# Mutations in a minibinder against a DUF4178 domain-containing protein

The target was a DUF4178 domain-containing protein from Bacillota.

Target sequence: MRFCMKFGDTNFIGVANAAKYKSFVDEDWEFDSLLQHFGDEMKQGHLLVFQMTEEGIEYSWKVDVRVGTEEIAHTCFRKAAGYIEVTENQLYLVDYDCLTMAAQFEDQNVPDQNCSDYKIDIENGYYKVEVLQYYNVDKNEYVGASETDLLLHFIKVPAIEPIAERVFWCTY

Starting binder sequence: MSLRDRRPLWYVDEDGDRKYISIIPIDLDADNPTLRVIELRSDEDSSEIGEMTLDEFEERFAR

Co-folded model of the target and the binder:
Amino acid sequence: MRFCMKFGDTNFIGVANAAKYKSFVDEDWEFDSLLQHFGDEMKQGHLLVFQMTEEGIEYSWKVDVRVGTEEIAHTCFRKAAGYIEVTENQLYLVDYDCLTMAAQFEDQNVPDQNCSDYKIDIENGYYKVEVLQYYNVDKNEYVGASETDLLLHFIKVPAIEPIAERVFWCTY
Amino acid sequence: MSLRDRRPLWYVDEDGDRKYISIIPIDLDADNPTLRVIELRSDEDSSEIGEMTLDEFEERFAR
């Protein structure tokens, strides 16, 4: 499956289990509290979040999603791994605008209307997610693959290992 | 305002209307960056307000 994540604040992006992820609601939320909450939900397998750029530069991310044991291009700019639970046979790609609006106001959903098009059809279960970034926006250069910017590779596993405790690649 | 805070916030526009605003730098000029400015909406798609400099944004929108 391939997505183009356009037009929102994509400085942070994530993959969310919409049924399990629960945001706090605080109109005066603080950034450190939001990052901690993301880490807490990541440990539970409800969410994975990645900081994509250091300076928040606008970019439309070409995201490739693969499920199973298919061969992938392993040479990349950087990689990370985490775990997520799938329920309702779906996940959603989400951007920072989606996640922060849900943290600020009670009537905001995850996914929001903009991110509702980024539906990943995937069988229920537990997954290890390998994340490979091929495009370094901060230097405007590709490492490895050049037809996609980010690869999410889902490998079904018997259980979640809570190894991801912080937003990946976070400079804050 | 620090662009590193990265919060969509309430702003009051020139007409006195409150809007949820997301600010995305698209030009990293150190002194007066160019921003893409987006209105976030709860019940419909978000829409682009436009591109403007940080100085221009601060003249048009109030906290």
């Amino acid at each position: 499956m391939r997505f183009c994540m356009k037009f929102g604040d994509t400085n942070f992006i994530g993959v969310a289990n919409a049924a399990k992820y629960k945001s706090f609601v605080d109109e005066d939320w603080e950034f450190d509290s939001l990052l901690q909450h993301f880490g807490d939900e990541m440990k539970q397998g409800h969410l994975l979040v990645f900081q994509m750029t250091e300076e928040g530069i606008e970019y439309s991310w070409k995201v490739d999603v693969r499920v199973g044991t298919e061969e992938i291009a392993h040479t990349c700019f950087r990689k990370a791994a985490g775990y997520i639970e799938v329920t309702e046979n779906q996940l959603y790609l989400v951007d920072y605008d989606c996640l922060t609006m849900a943290a600020q106001f009670e009537d905001q959903n995850v996914p929001d209307q903009n991110c509702s098009d980024y539906k990943i059809d995937i069988e229920n279960g537990y997954y290890k997610v390998e994340v490979l970034q091929y495009y370094n926006v901060d230097k405007n250069e590709y490492v490895g693959a050049s037809e996609t910017d980010l690869l999410l590779h889902f490998i079904k596993v018997p259980a979640i290992e809570p190894i991801a405790e912080r937003v990946f690649w976070c400079t804050y | 305002m620090s662009l590193r805070d990265r919060r969509p916030l309430w702003y009051v526009d020139e007409d006195g209307d409150r809007k949820y605003i997301s600010i995305i730098p698209i030009d990293l000029d150190a002194d007066n960056p160019t921003l893409r400015v987006i209105e976030l909406r709860s019940d419909e798609d978000s829409s682009e307000i436009g591109e403007m400099t940080l100085d221009e944004f601060e003249e048009r929108f109030a906290r």

All structures and changes in binding described here were predicted by a computational model rather than observed in experiments.

## 1. S46→R

The binder mutation S46→R ranked worse than the starting design and was not kept. S46, on the fourth strand, had made no steady contact with the target. Arginine offered a longer reach and a positive charge, but the variant could not be placed reliably on the target, so its contacts gave no explanation for the decline.

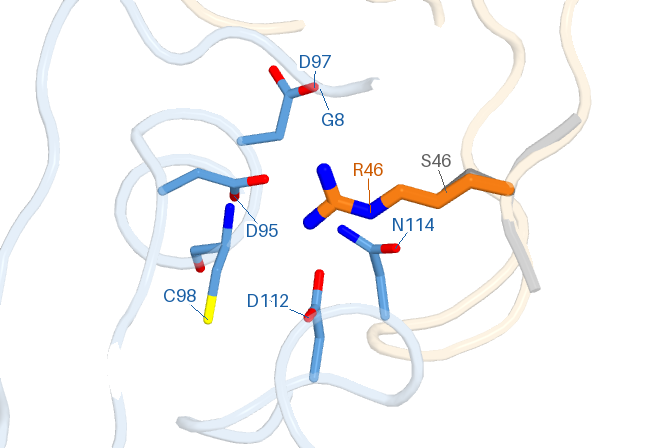
Binder S46→R overlaid on the earlier pose, with the old side chain in gray, the new one in orange and target residues, including D95, D97, D112 and N114, in blue. Each close-up shows one of several predicted models, with close polar atoms joined by dashes; some don't hold up in repeat predictions, and the text doesn't count them.

## 2. Y20→S and E44→D

Together, Y20→S and E44→D had a negative predicted effect and were discarded. Binder Y20, on the second strand, had rested against target M101 and F105, whereas binder E44, on the fourth, only grazed target Q113. The variant had no dependable pose. Removing an aromatic ring from a nonpolar patch was the likelier cause, although the shorter acid at position 44 may also have contributed.

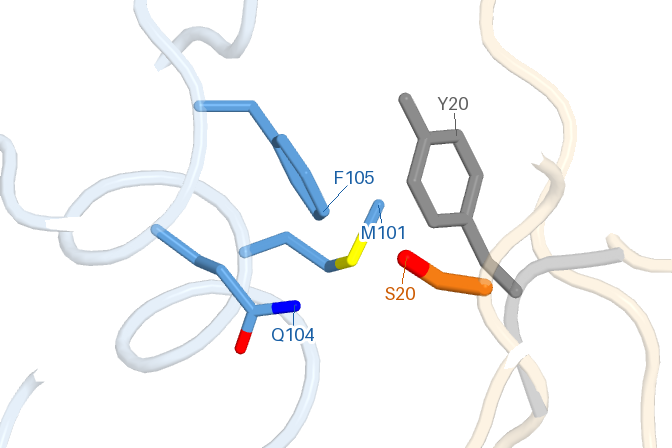
Binder Y20→S overlaid on the earlier pose, with target M101, Q104 and F105.

## 3. R7→F and I38→F

The variant carrying R7→F and I38→F ranked worse than the starting design. Binder loop residue R7 had lain against target W29 and hydrogen-bonded to its backbone, while binder I38, on the third strand, had touched target F7. A phenylalanine side chain cannot donate that hydrogen bond, and at position 38 its ring may have been too bulky. With the new binding mode uncertain, neither mutation could be singled out.

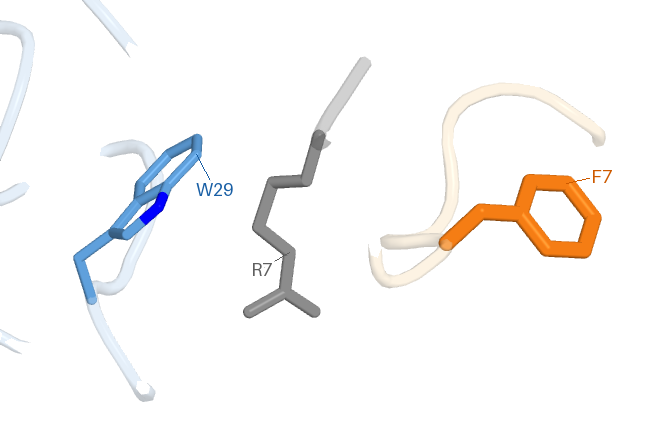
Binder R7→F superimposed on the earlier pose, beside target W29.

## 4. L40→V

The predicted effect of L40→V was negative, so leucine was retained. From the binder's third strand, L40 had packed against D97 and M101 in a target helix. No reliable placement emerged for the valine variant. Valine is also hydrophobic, but it is shorter and branches closer to the backbone, which suggested that the site needed the reach and shape of leucine as well as its nonpolar character.

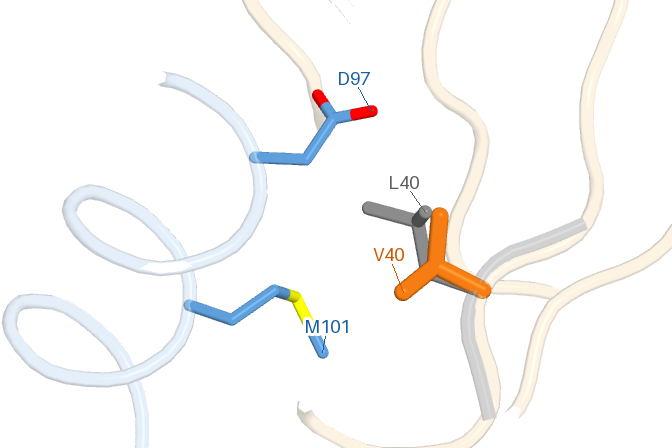
Binder L40→V overlaid on the earlier pose, with target D97 and M101.

## 5. R4→I and I38→D

Combining R4→I with I38→D gave a design that ranked worse than the start. Binder loop residue R4 had leaned on Y172, the last residue of the target, and binder I38 on target F7. The new contacts could not be trusted. Aspartate would be a poor partner for a phenyl ring, and isoleucine lacks arginine's length and its attraction to aromatic faces, so either change could have been responsible.

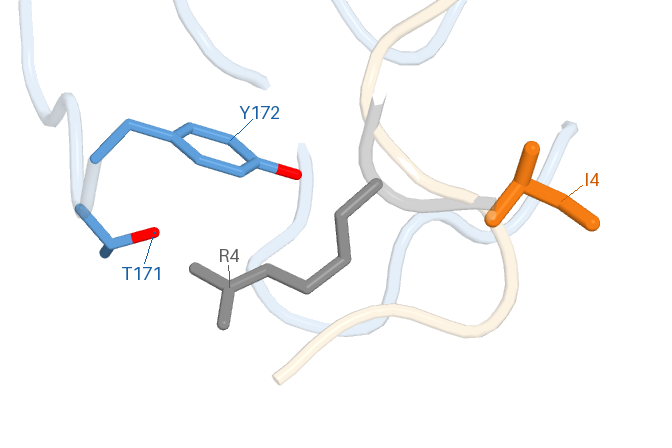
Binder R4→I, with target T171 and Y172.

## 6. P8→L and S22→D

The pair P8→L and S22→D ranked worse and was dropped. In the starting design, binder loop residue P8 sat against target T100 and M101, with its backbone hydrogen-bonded to target Q104. Binder S22, on the second strand, formed a hydrogen bond with target D97. The variant's pose was unresolved, but both changes were plausible liabilities: leucine removed proline's restraint on the loop, and aspartate would bring a negative charge up to an acidic partner.

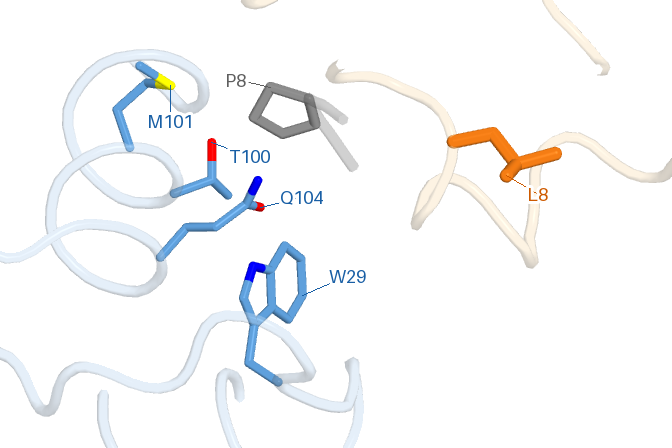
Binder P8→L laid over the earlier pose, with target W29, T100, M101 and Q104.

## 7. I24→Y

I24→Y had a negative predicted effect relative to the starting design. Binder I24, on the second strand, had fitted against the target loop residues G8, D9 and E58, and no convincing arrangement was found with tyrosine in its place. Because glycine has no side chain, packing against G8 meant a close approach to the target backbone, which may have left too little room for a large, rigid ring.

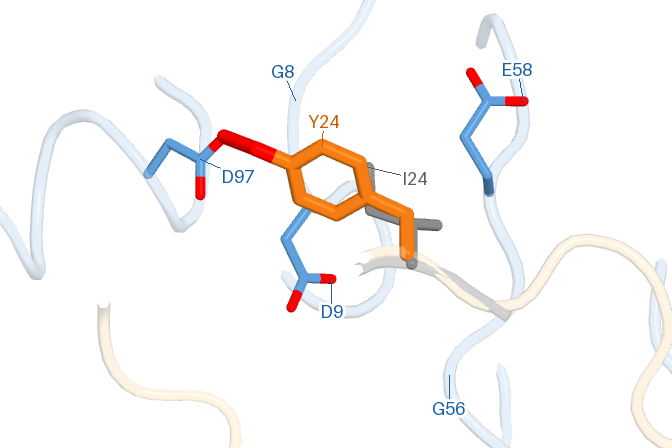
Binder I24→Y, with target G8, D9, G56, E58 and D97.

## 8. R6→S and P8→T

With R6→S and P8→T, the binder ranked worse, and neither mutation was kept. Binder R6 had contacted target N11 and Y96 and made a backbone hydrogen bond to Y96, while P8, in the same loop, had met target T100, M101 and Q104. The variant did not settle into a clear pose. Small polar residues may have offered less packing surface and a looser loop, but their separate effects were unknown.

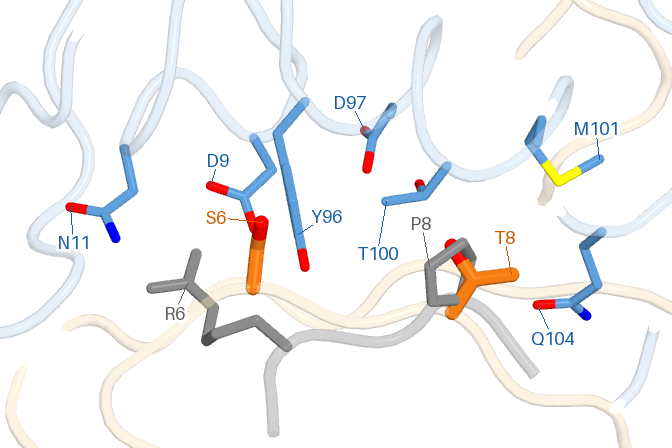
Binder R6→S and P8→T overlaid on the earlier pose, with target residues including N11, Y96, T100, M101 and Q104.

## 9. D5→L

D5→L ranked worse, leaving the starting design as the best design so far. Binder loop residue D5 had only brushed target F31, and the leucine variant could not be positioned with confidence. So marginal a contact did not explain the outcome, although aspartate may have helped to shape the loop or keep it solvated.

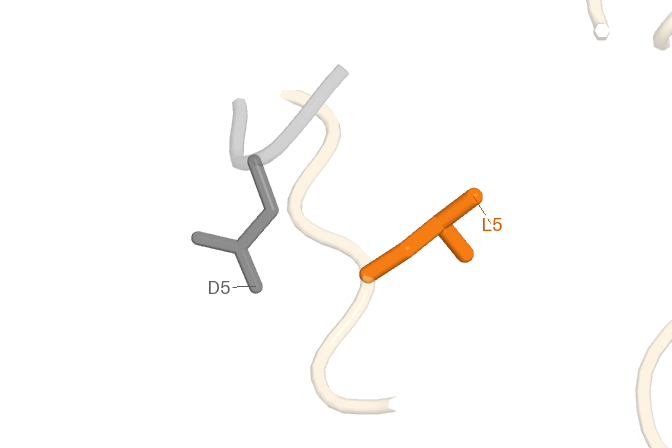
Binder D5→L overlaid on the earlier pose, with no target residue near enough to be drawn.

## 10. R7→K

R7→K ranked better than the starting design and became the best design so far. Like arginine, lysine at this binder loop position lay against target W29 and hydrogen-bonded to its backbone. Elsewhere, binder I38 gained a contact with target G8.

Both side chains pair an aliphatic stem, suited to lying along a tryptophan ring, with a charged tip that donates hydrogen bonds. The phenylalanine of trial 3 had lacked such a tip. The unchanged local contacts did not show why lysine was preferred to arginine, though its smaller end group may have let the binder seat more comfortably.

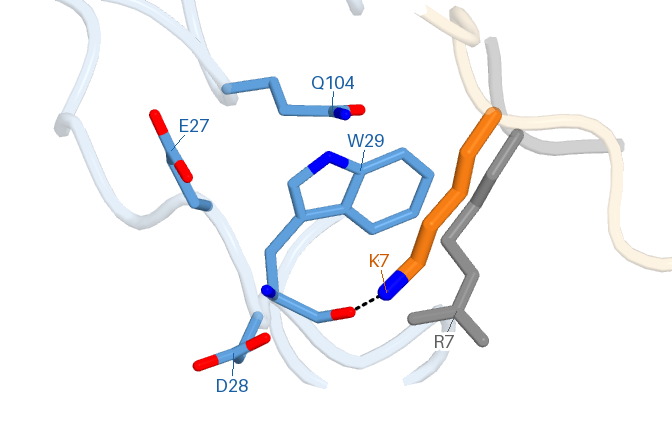
Binder R7→K, with target E27, D28, W29 and Q104.

## 11. L40→D

Introduced into the K7 design, L40→D ranked far worse and was rejected. Binder L40 had still rested on target D97 and M101, whereas the aspartate variant lacked a credible pose. A carboxylate would probably be repelled by D97 and would cover the methionine poorly. Since valine had also ranked worse, the position appeared to need a side chain that was both nonpolar and long enough to reach the helix.

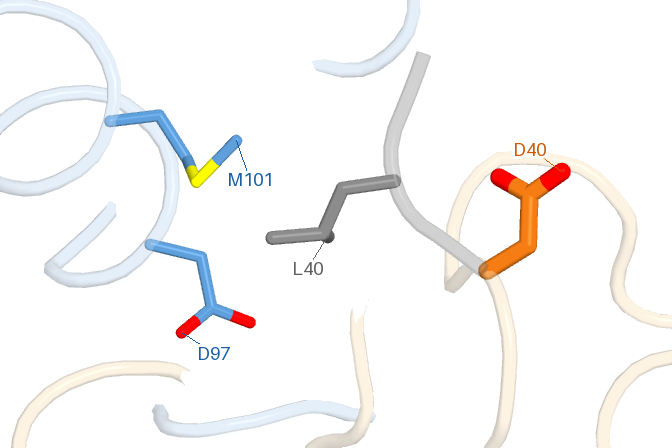
Binder L40→D, with target D97 and M101.

## 12. I38→Q

The predicted effect of I38→Q was strongly negative. In the best design so far, binder I38 packed against target F7 and G8; with glutamine, the binding mode became uncertain. Isoleucine favors strand conformations and presents a compact nonpolar surface, and a flexible amide probably served less well in both respects. This reading fitted the phenylalanine and aspartate variants too, although each of those had carried a second mutation.

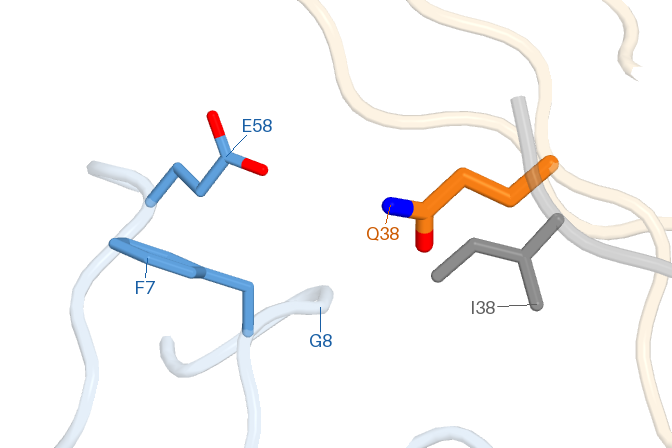
Binder I38→Q, with target F7, G8 and E58.

## 13. P8→L

On its own, P8→L ranked far worse than the best design so far. In that design, binder P8 was tucked against target W29, T100 and M101, and no trustworthy contacts could be assigned to its replacement. Unlike trial 6, this comparison isolated the mutation. Hydrophobicity alone seemed insufficient, pointing to a role for proline's compact ring or its restriction of the loop backbone.

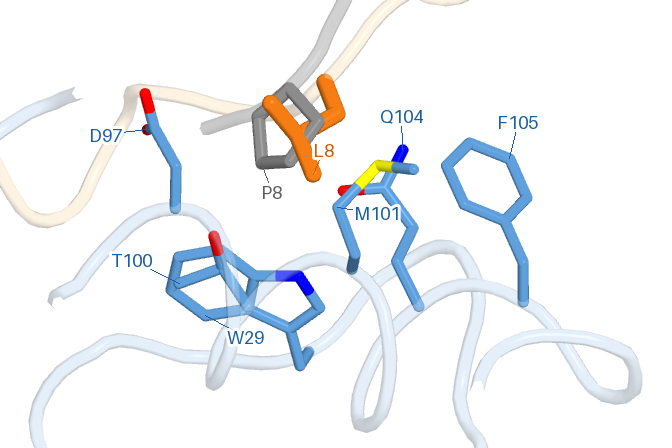
Binder P8→L, with target residues including W29, T100, M101 and Q104.

## 14. S46→R

Added to the K7 design, S46→R ranked far better and was carried forward. In this background, binder S46 had touched target F7 and hydrogen-bonded to target N114. Arginine packed against both, hydrogen-bonded to the F7 backbone and formed salt bridges with target D95, D97 and D112. Elsewhere, binder R36 gained packing against target E58, and binder I38 lost its contact with target G8.

Charge complementarity probably accounted for the large gain, since the broad, positive guanidinium group can engage several carboxylates at once. Yet the same mutation had ranked worse in trial 1, where the only difference in sequence was arginine at binder position 7. Serine 46 had made steady contacts only after R7→K, suggesting that lysine had helped to seat the fourth strand within reach of the acidic cluster.

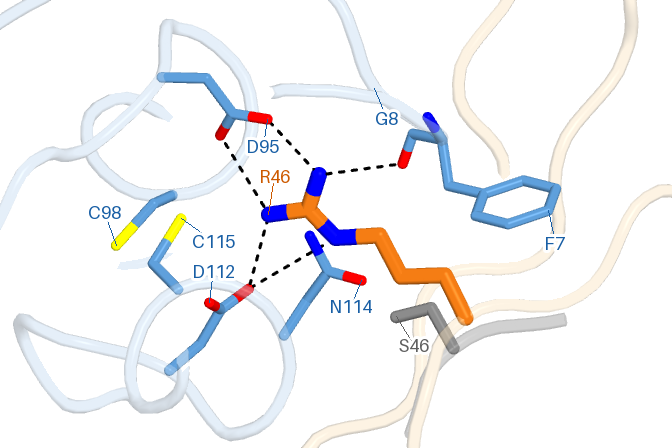
Binder S46→R, with target residues including F7, D95, D112 and N114.

## 15. P8→S

P8→S had a strongly negative predicted effect on the design carrying K7 and R46, so proline stayed. Binder P8 had lain against target T100 and M101 and made a backbone hydrogen bond to target Q104. The serine variant had no well-defined pose, even with R46 present. A larger nonpolar residue and a small polar one had now each ranked far worse here, consistent with a need for the loop shape that proline imposed.

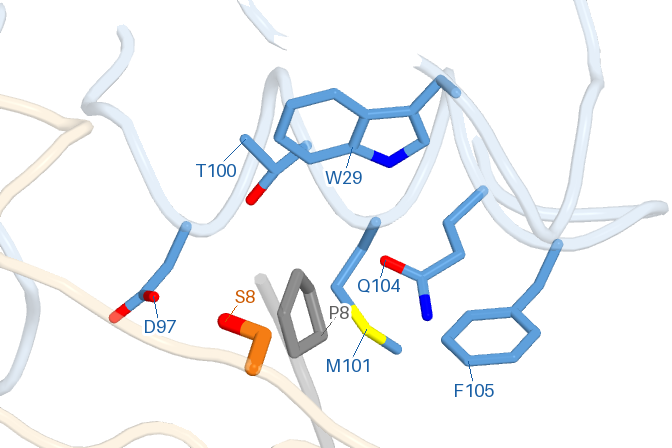
Binder P8→S superimposed on the earlier pose, with target residues including T100, M101 and Q104.

## 16. R6→N and Y20→F

The combination of R6→N and Y20→F ranked better than the best design so far, and both were kept. Binder R6 had formed a salt bridge with target D9, hydrogen-bonded to the backbone of target G56 and packed against G56 and Y96. Asparagine made only glancing contact with target Y96 and Y172. On the binder's second strand, Y20 had rested on target M101 and F105, whereas F20 met Q104 and F105.

The binder also shifted on the target. Its S42 gained a contact with target F105 and its E44 with target Q108, while its P8 lost the packing against target M101 and the backbone hydrogen bond to Q104. Phenylalanine preserved the aromatic ring that serine had removed in trial 2, and shedding the hydroxyl or releasing the R6 contacts may have allowed a better overall fit. Neither mutation was tested alone, so neither could be given the credit.

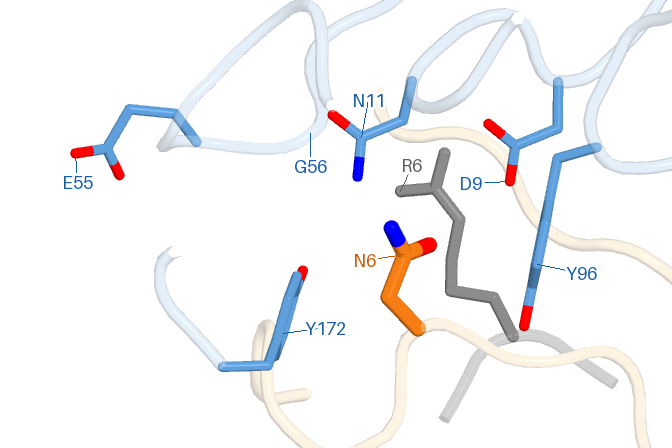
Binder R6→N, with target residues including D9, G56, Y96 and Y172.

## Final design and predicted preferences of the target

The best design overall carried R6→N, R7→K, Y20→F and S46→R. It ranked far better than the starting design, and its interface was predicted with confidence.

Final binder sequence: MSLRDNKPLWYVDEDGDRKFISIIPIDLDADNPTLRVIELRSDEDRSEIGEMTLDEFEERFAR

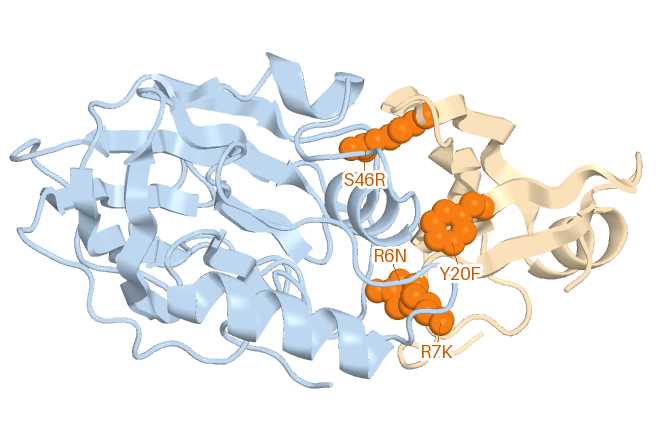
The whole final complex, with the target in pale blue, the binder in pale orange and side chains that differ from the start as orange spheres.

The predictions favored a binder that met the target's acidic residues with positive charges and hydrogen-bond donors. Arginine at binder position 46 bridged to target D95, D97 and D112, but was favored only once lysine occupied position 7, against target W29. Binder R36 paired with target E58, and binder S22 hydrogen-bonded to target D97. Backbone hydrogen bonds joined binder P25 to target E58 and binder E44 to target Q113, although their contributions were not tested separately.

Around these polar contacts, the predictions favored closely fitting nonpolar side chains: proline at binder position 8 against the target helix bearing T100, leucine at 40 against target D97 and M101, and isoleucine at 24 against target G8, D9 and E58. An aromatic ring at position 20 appeared to suit target F105, alongside binder W10. Isoleucine was also preferred at 38, though it was not among the final contacts, while position 6 did not require arginine when F20 was present.

The predictions argued against replacing binder P8, shortening L40, putting a bulky ring at 24, or introducing a polar side chain at 38 or 40. Acidic side chains facing target D97 were likewise disfavored, most clearly at binder position 40.